# Shaping a nanobody against an HTH cro/C1-type domain

The target is an HTH cro/C1-type domain-containing protein, possibly just one domain of it.

Target sequence: MKMFNPPHPGEIIADSLEELGLGIRDLARALNVAPSTVQRLVSCKAAVTPEMAIKLSQVLGSSPRLWLKLQETYSLDKAEKTVDISKLTPLFKSAHVSHT

Starting nanobody: EVQLVESGGGLVQPGGSLRLSCAASGFFFEFESMYWVRQAPGKGLEWVSEISPDGDDTKYPQSVRGRFTISRDNAKNTLYLQMNSLRPEDTAVYYCAKIRYILGSGGEIRKRLVRGQGTLVTVSS

Predicted starting complex, target first:
């Protein structure tokens, strides 16, 4: 059984700021965005967009694809807990989808 | 420096209750998921609970679901575990924990469990 929820990219950003001894305003300056943009990102109130993923990879490291993968994993996990699929009918029949 | 200090453990009879606390400092507590893990004598670590940064998303394994409740108070930088209907198999050292994420130079993300010294819970007649 899977125990842990996937982290929001904001948690990794918060750990990076802690390691660097920097605050929200320092990161906002480095990313050339408003402090409120960084605040929403670290508090998990905003998603990492492709533009932000590129900026984060330049400023904090890693790659844009890693930042986007983190967001994808978080968002899908959260959606799987709330989206009701019980009334959704596949358009592809079982004979079309051979693998179960 | 990250510090996690657990308290509230002790000896209780089966069916009893305990509330564990964890005082956190040295990191952005309000932006991080928090965890309780436990280690029974001679066993490995077992995840007991998880709570999201805002407290809205909690997770429990089947072994404790319905009996344990994780909560947090971000104003006090404190994590809690309410343990009810305790059983002998709940006997363990309980640790407050966080995951530290480390960006690797090769673009990978490594993670490390950071935990306190633990607090002993003994459930026995």

Every structure and binding outcome here is computed, not measured. Numbering runs sequentially along each chain rather than by an antibody scheme.

In the starting design, CDR1 lays F27, F28 and F31 over the target's A14, L17, E18, V42 and S43, with E32 and S33 beside target E11. The binder's Y35, W47, E50 and K59 meet the target's N-terminal loop, from M3 to N5, while D57 reaches target K81. In CDR3, K98 and R100 pair with target D15 and E19, and Y101, L103 and I109 cover a hydrophobic patch formed by target P7, I12, L60, L66, W67 and L70.

## Polar contacts of the three loops

Problem: What does S33Y do in CDR1?

Solution: S33Y ranks lower than the start. Serine hydrogen-bonds to target E11 through both backbone and side chain, whereas the tyrosine design cannot be placed reliably. A long aromatic side chain may not fit here.

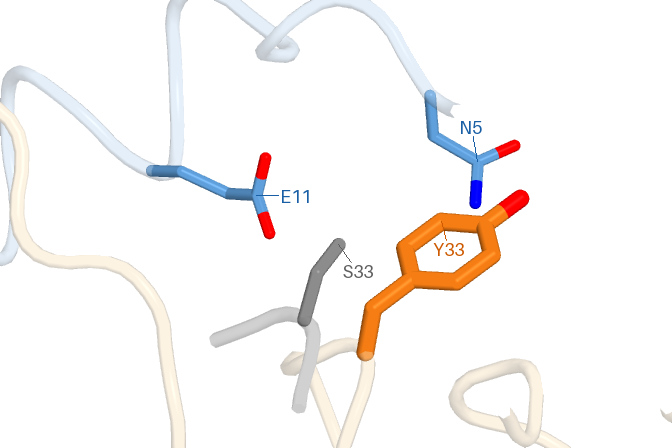
S33Y near target N5 and E11, with the old side chain gray, the new one orange and target residues blue. The close-ups each come from a single predicted structure, whose polar contacts are dashed; the discussion ignores those that don't recur across predictions.

Problem: How does D57W fare in CDR2?

Solution: D57W is predicted to weaken binding and is set aside. Aspartate offers a hydrogen bond to target N5 and a salt bridge to target K81. With tryptophan no dependable complex emerges, perhaps because its bulky ring suits this polar spot poorly.

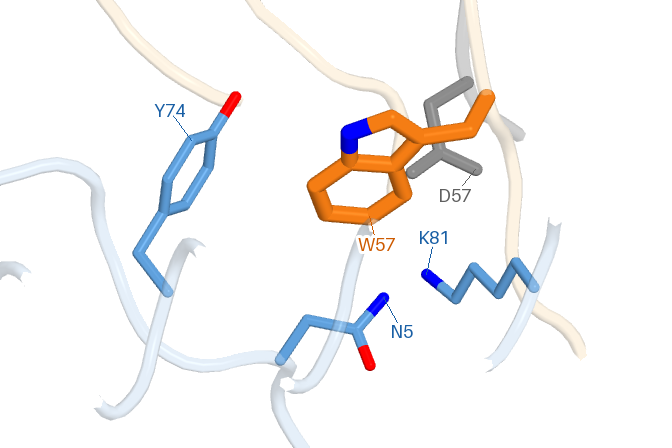
D57W with target N5, Y74 and K81.

Problem: What follows from G107D in CDR3?

Solution: G107D ranks higher and becomes the best design so far. Glycine's backbone hydrogen bond to target S62 passes to binder G106, while the aspartate hydrogen-bonds to target S63 and forms a salt bridge with target R65. These gains may outweigh the packing lost between binder F31 and target A14, and between binder I109 and target I12. Replacing a flexible glycine may also steady the loop.

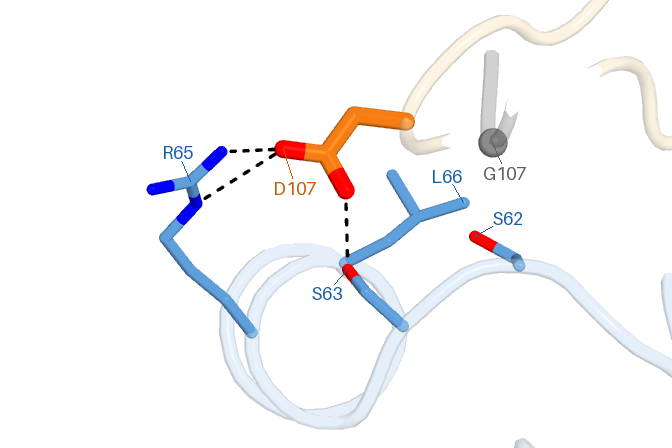
G107D with target S62, S63, R65 and L66.

## Around the binder's aromatic side chains

Problem: With D107 carried forward, what does Y35P do?

Solution: Y35P ranks about level and is not kept. In the best design so far, the tyrosine only grazes target M3. Proline packs against that methionine, as binder E50 now does, without any evident net benefit.

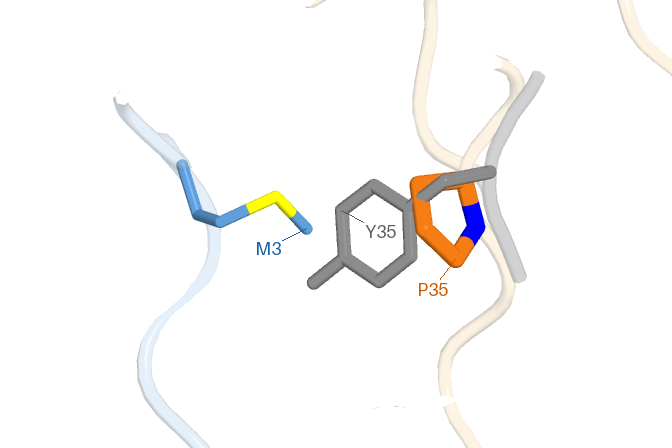
Y35P beside target M3.

Problem: What about F31Y+G106E, spanning CDR1 and CDR3?

Solution: Predicted binding hardly changes, so neither swap stays. Tyrosine preserves the ring's packing against target V42 and S43, and adds a hydrogen bond to target Q39. Meanwhile, E106 rests against target S63, losing glycine's backbone bond to target S62. The effects may cancel, or both may be small.

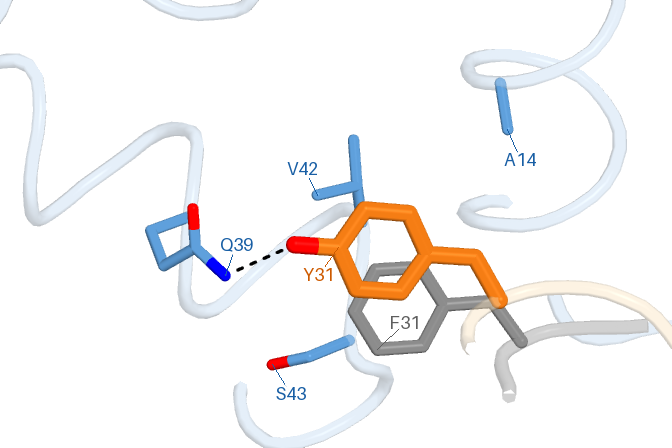
F31Y with target A14, Q39, V42 and S43.

Problem: How does F31M+R100G compare?

Solution: This design ranks far lower, and its position on the target is uncertain. It removes both the ring lying on target V42 and S43 and the arginine paired with target E19. Either loss could matter, as could a looser CDR3 backbone.

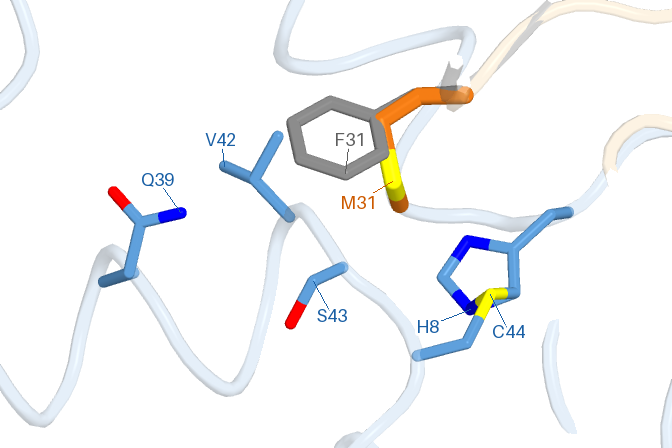
F31M, laid onto the earlier design's pose, with target H8, Q39, V42, S43 and C44.

Problem: What happens with Y101H+D107A, both in CDR3?

Solution: The pair is predicted to impair binding severely, leaving no trustworthy arrangement. Before the swaps, Y101 packs against target P7 and I12 and bonds through its backbone to target D15, while D107 engages target S63 and R65. Histidine offers less hydrophobic surface and alanine no polar group, but their costs cannot be separated.

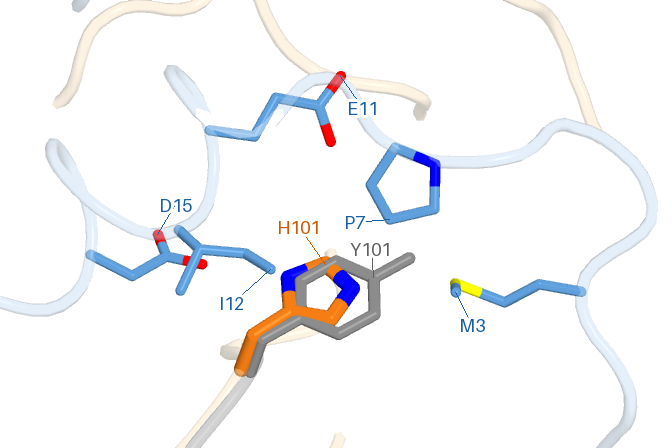
Y101H with target M3, P7, E11, I12 and D15.

## The target helices bearing E11 and L66

Problem: Where does S33H rank?

Solution: S33H ranks alongside the best design so far and is not adopted. Histidine keeps serine's backbone and side-chain hydrogen bonds to target E11 and also leans against it. The position thus accepts a compact polar ring, suggesting that tyrosine's difficulty is its length or geometry.

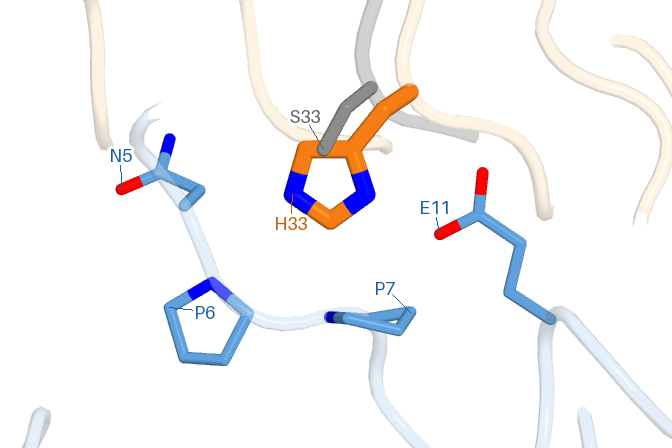
S33H with target N5, P6, P7 and E11.

Problem: What does reversing a charge with D107R do?

Solution: D107R leaves predicted binding about the same, and aspartate stays. Arginine gives up target S63 and R65 and merely brushes target L66. Hydrogen bonds from binder K59 to target N5 and binder G106 to target S62 also go, although binder E32 no longer crowds the like-charged target E11. The contacts do not readily explain the tie, but the salt bridge appears dispensable.

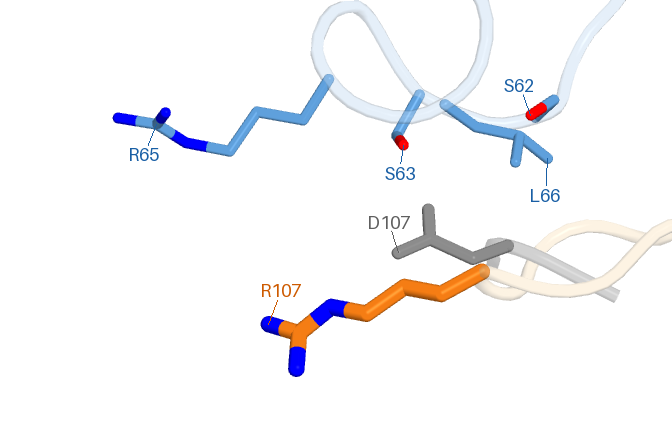
D107R with target S62, S63, R65 and L66.

Problem: And I109Q, further along CDR3?

Solution: Binding is predicted to weaken with I109Q. Isoleucine nestles against target L66 and L70, whereas glutamine only skims target I12 and L70. A polar amide is probably a poor partner for these hydrocarbon side chains, and the design loses ground even though binder E32 again sits clear of target E11.

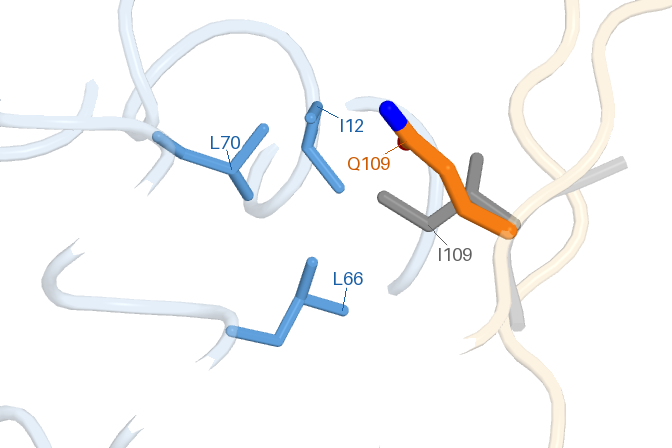
I109Q with target I12, L66 and L70.

## The target's N-terminal loop and lysine-bearing helix

Problem: What comes of I99W in CDR3?

Solution: I99W ranks lower. Both side chains pack against target M3, so the larger ring gains no new partner, while binder K59 loses its hydrogen bond to target N5. That bond also disappears with D107R at no net cost, so the contacts leave this drop largely unexplained.

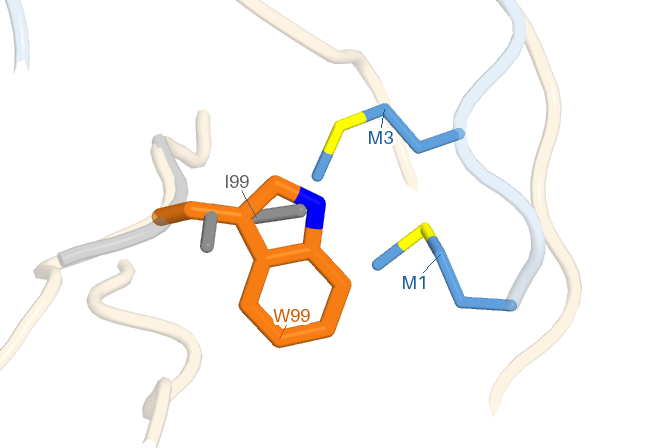
I99W with target M1 and M3.

Problem: How does lengthening an acid with D57E play out?

Solution: D57E makes little difference to the ranking and is not retained. In the best design so far, aspartate pairs with target K81 but lies near the like-charged target D77. Glutamate avoids D77 and bridges to target K78 as well as K81. Such pairings may add little where water competes for the charges.

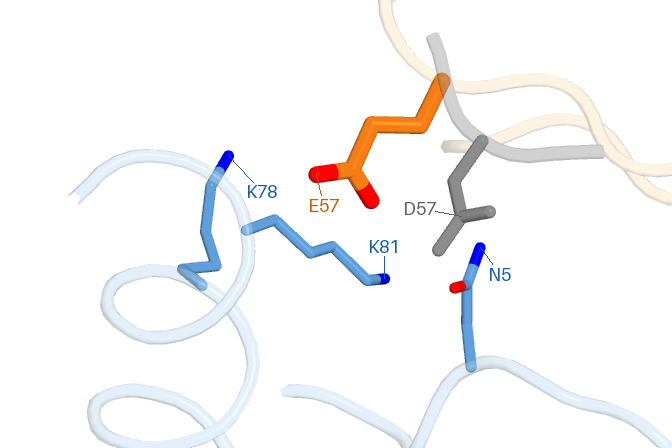
D57E with target N5, K78 and K81.

## The target's P7 and I12 patch and its surroundings

Problem: What is the effect of D57H+Y101L?

Solution: The combination is predicted to weaken binding greatly, and no reliable docking results. Histidine removes the negative charge facing target K81, and leucine replaces the ring covering target P7 and I12. This design alone cannot apportion the damage.

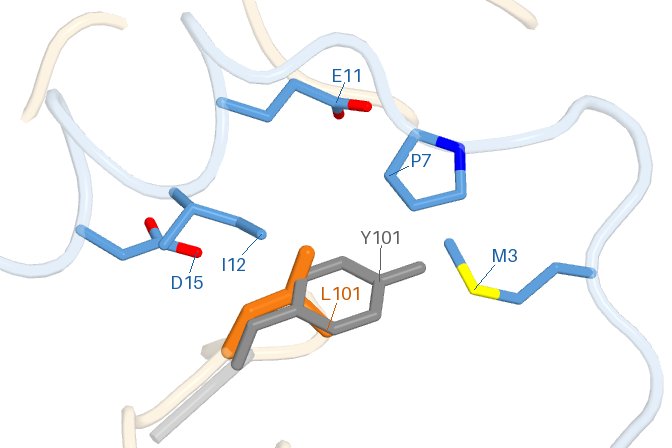
Y101L with target M3, P7, E11, I12 and D15.

Problem: How about G26H+Y101L?

Solution: This pair ranks lower than the best design so far, again without a settled placement. Binder G26 in CDR1 has only glancing contact with target E18, whereas Y101 lies against target P7 and I12. Leucine is therefore the likelier culprit, though this design does not isolate it.

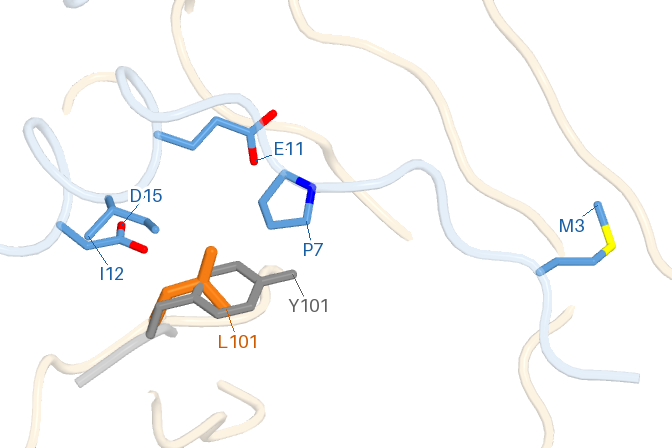
Y101L among target M3, P7, E11, I12 and D15.

Problem: What does F31Y+D57N bring?

Solution: The ranking holds roughly steady, and neither swap is carried forward. Tyrosine hydrogen-bonds to target Q39 and packs against target I24, V42 and S43. Asparagine gives up both the salt bridge to target K81 and the repulsion from target D77, scarcely reaching target N5 and K81. Charge at binder position 57 seems optional, unless the tyrosine masks its loss.

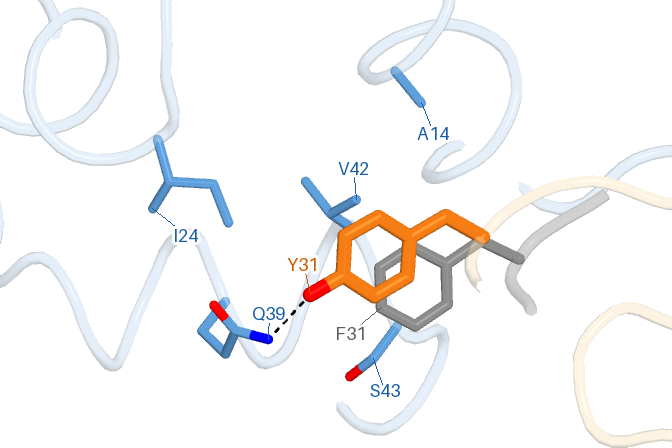
F31Y with target A14, I24, Q39, V42 and S43.

Problem: How does Y101T fare?

Solution: Y101T is predicted to impair binding. Threonine retains the backbone hydrogen bond to target D15 and the packing against target I12, but no longer covers target P7. Aromatic rings stack well on proline, so this is a plausible cause. New packing between binder D107 and target L66 does not make up the difference.

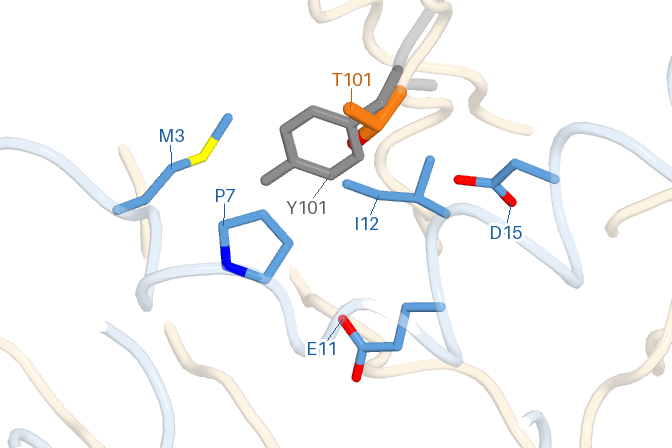
Y101T with target M3, P7, E11, I12 and D15.

Problem: What does Y101L do by itself?

Solution: Y101L ranks lower, with no convincing fit to the target. Hydrophobicity alone apparently cannot replace tyrosine's flat ring against target P7 and I12. This swap could account for the decline of G26H+Y101L, while the steeper fall of D57H+Y101L suggests that H57 adds a cost there.

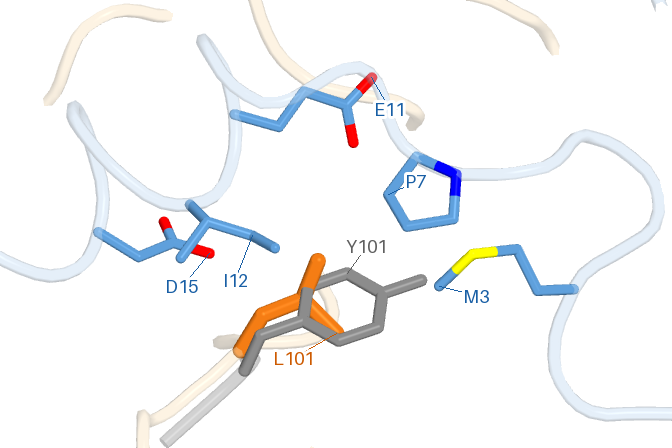
Y101L beside target M3, P7, E11, I12 and D15.

## CDR1 between target E11 and Q39

Problem: What happens with the neighbouring swaps F31Y+E32S?

Solution: F31Y+E32S is predicted to strengthen binding greatly and becomes the best design so far. Tyrosine keeps target V42 and S43, adds packing against target A14 and I24, and hydrogen-bonds to target Q39. Serine makes only faint contact with target E11 and D15, but removes a negative charge from beside those acids. Elsewhere, binder D57 gains a salt bridge to target K78.

Since the other designs containing F31Y rank about level, relief of repulsion is a likely contributor. Neither swap is tested alone, however, and they may work together.

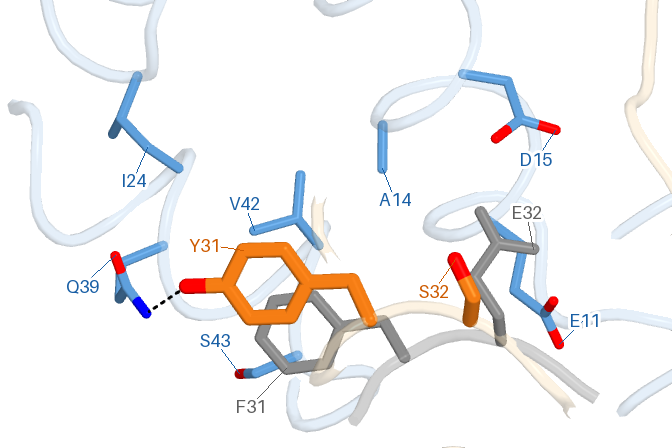
F31Y+E32S with target E11, A14, D15, I24, Q39, V42 and S43.

## The interface as a whole

The best design overall carries F31Y+E32S+G107D. It ranks far higher than the start, and its interface is predicted with moderate confidence.

Final nanobody: EVQLVESGGGLVQPGGSLRLSCAASGFFFEYSSMYWVRQAPGKGLEWVSEISPDGDDTKYPQSVRGRFTISRDNAKNTLYLQMNSLRPEDTAVYYCAKIRYILGSGDEIRKRLVRGQGTLVTVSS

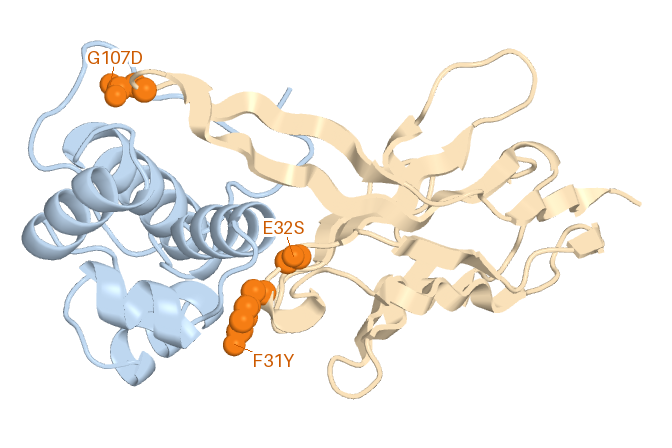
The final complex, with the target pale blue, the binder pale orange and the side chains that differ from the start as orange spheres.

The predictions favor a CDR3 that covers the target's hydrophobic patch, with tyrosine at 101 against target P7 and I12, and a nonpolar side chain such as isoleucine at 109 against target L66 and L70. At binder position 107, aspartate is preferred to glycine, though arginine does about as well.

In CDR1, they favor tyrosine at 31, reaching target Q39, together with a small neutral residue at 32. Position 33 suits serine or histidine, both able to hydrogen-bond to target E11. In CDR2, position 57 accepts either acid, or asparagine alongside F31Y.

Other modelled contacts are never tested singly. Binder F28 lies on target A14, L17 and E18, binder W47 on target M3 and F4, and binder L103 on target I12, L60 and W67. The binder's positive K98 and R100 meet target D15 and E18.

The predictions argue against tyrosine at binder position 33, tryptophan at 57 or 99, leucine or threonine at 101, and glutamine at 109. They also suggest keeping negative charge away from the target's E11 and D15.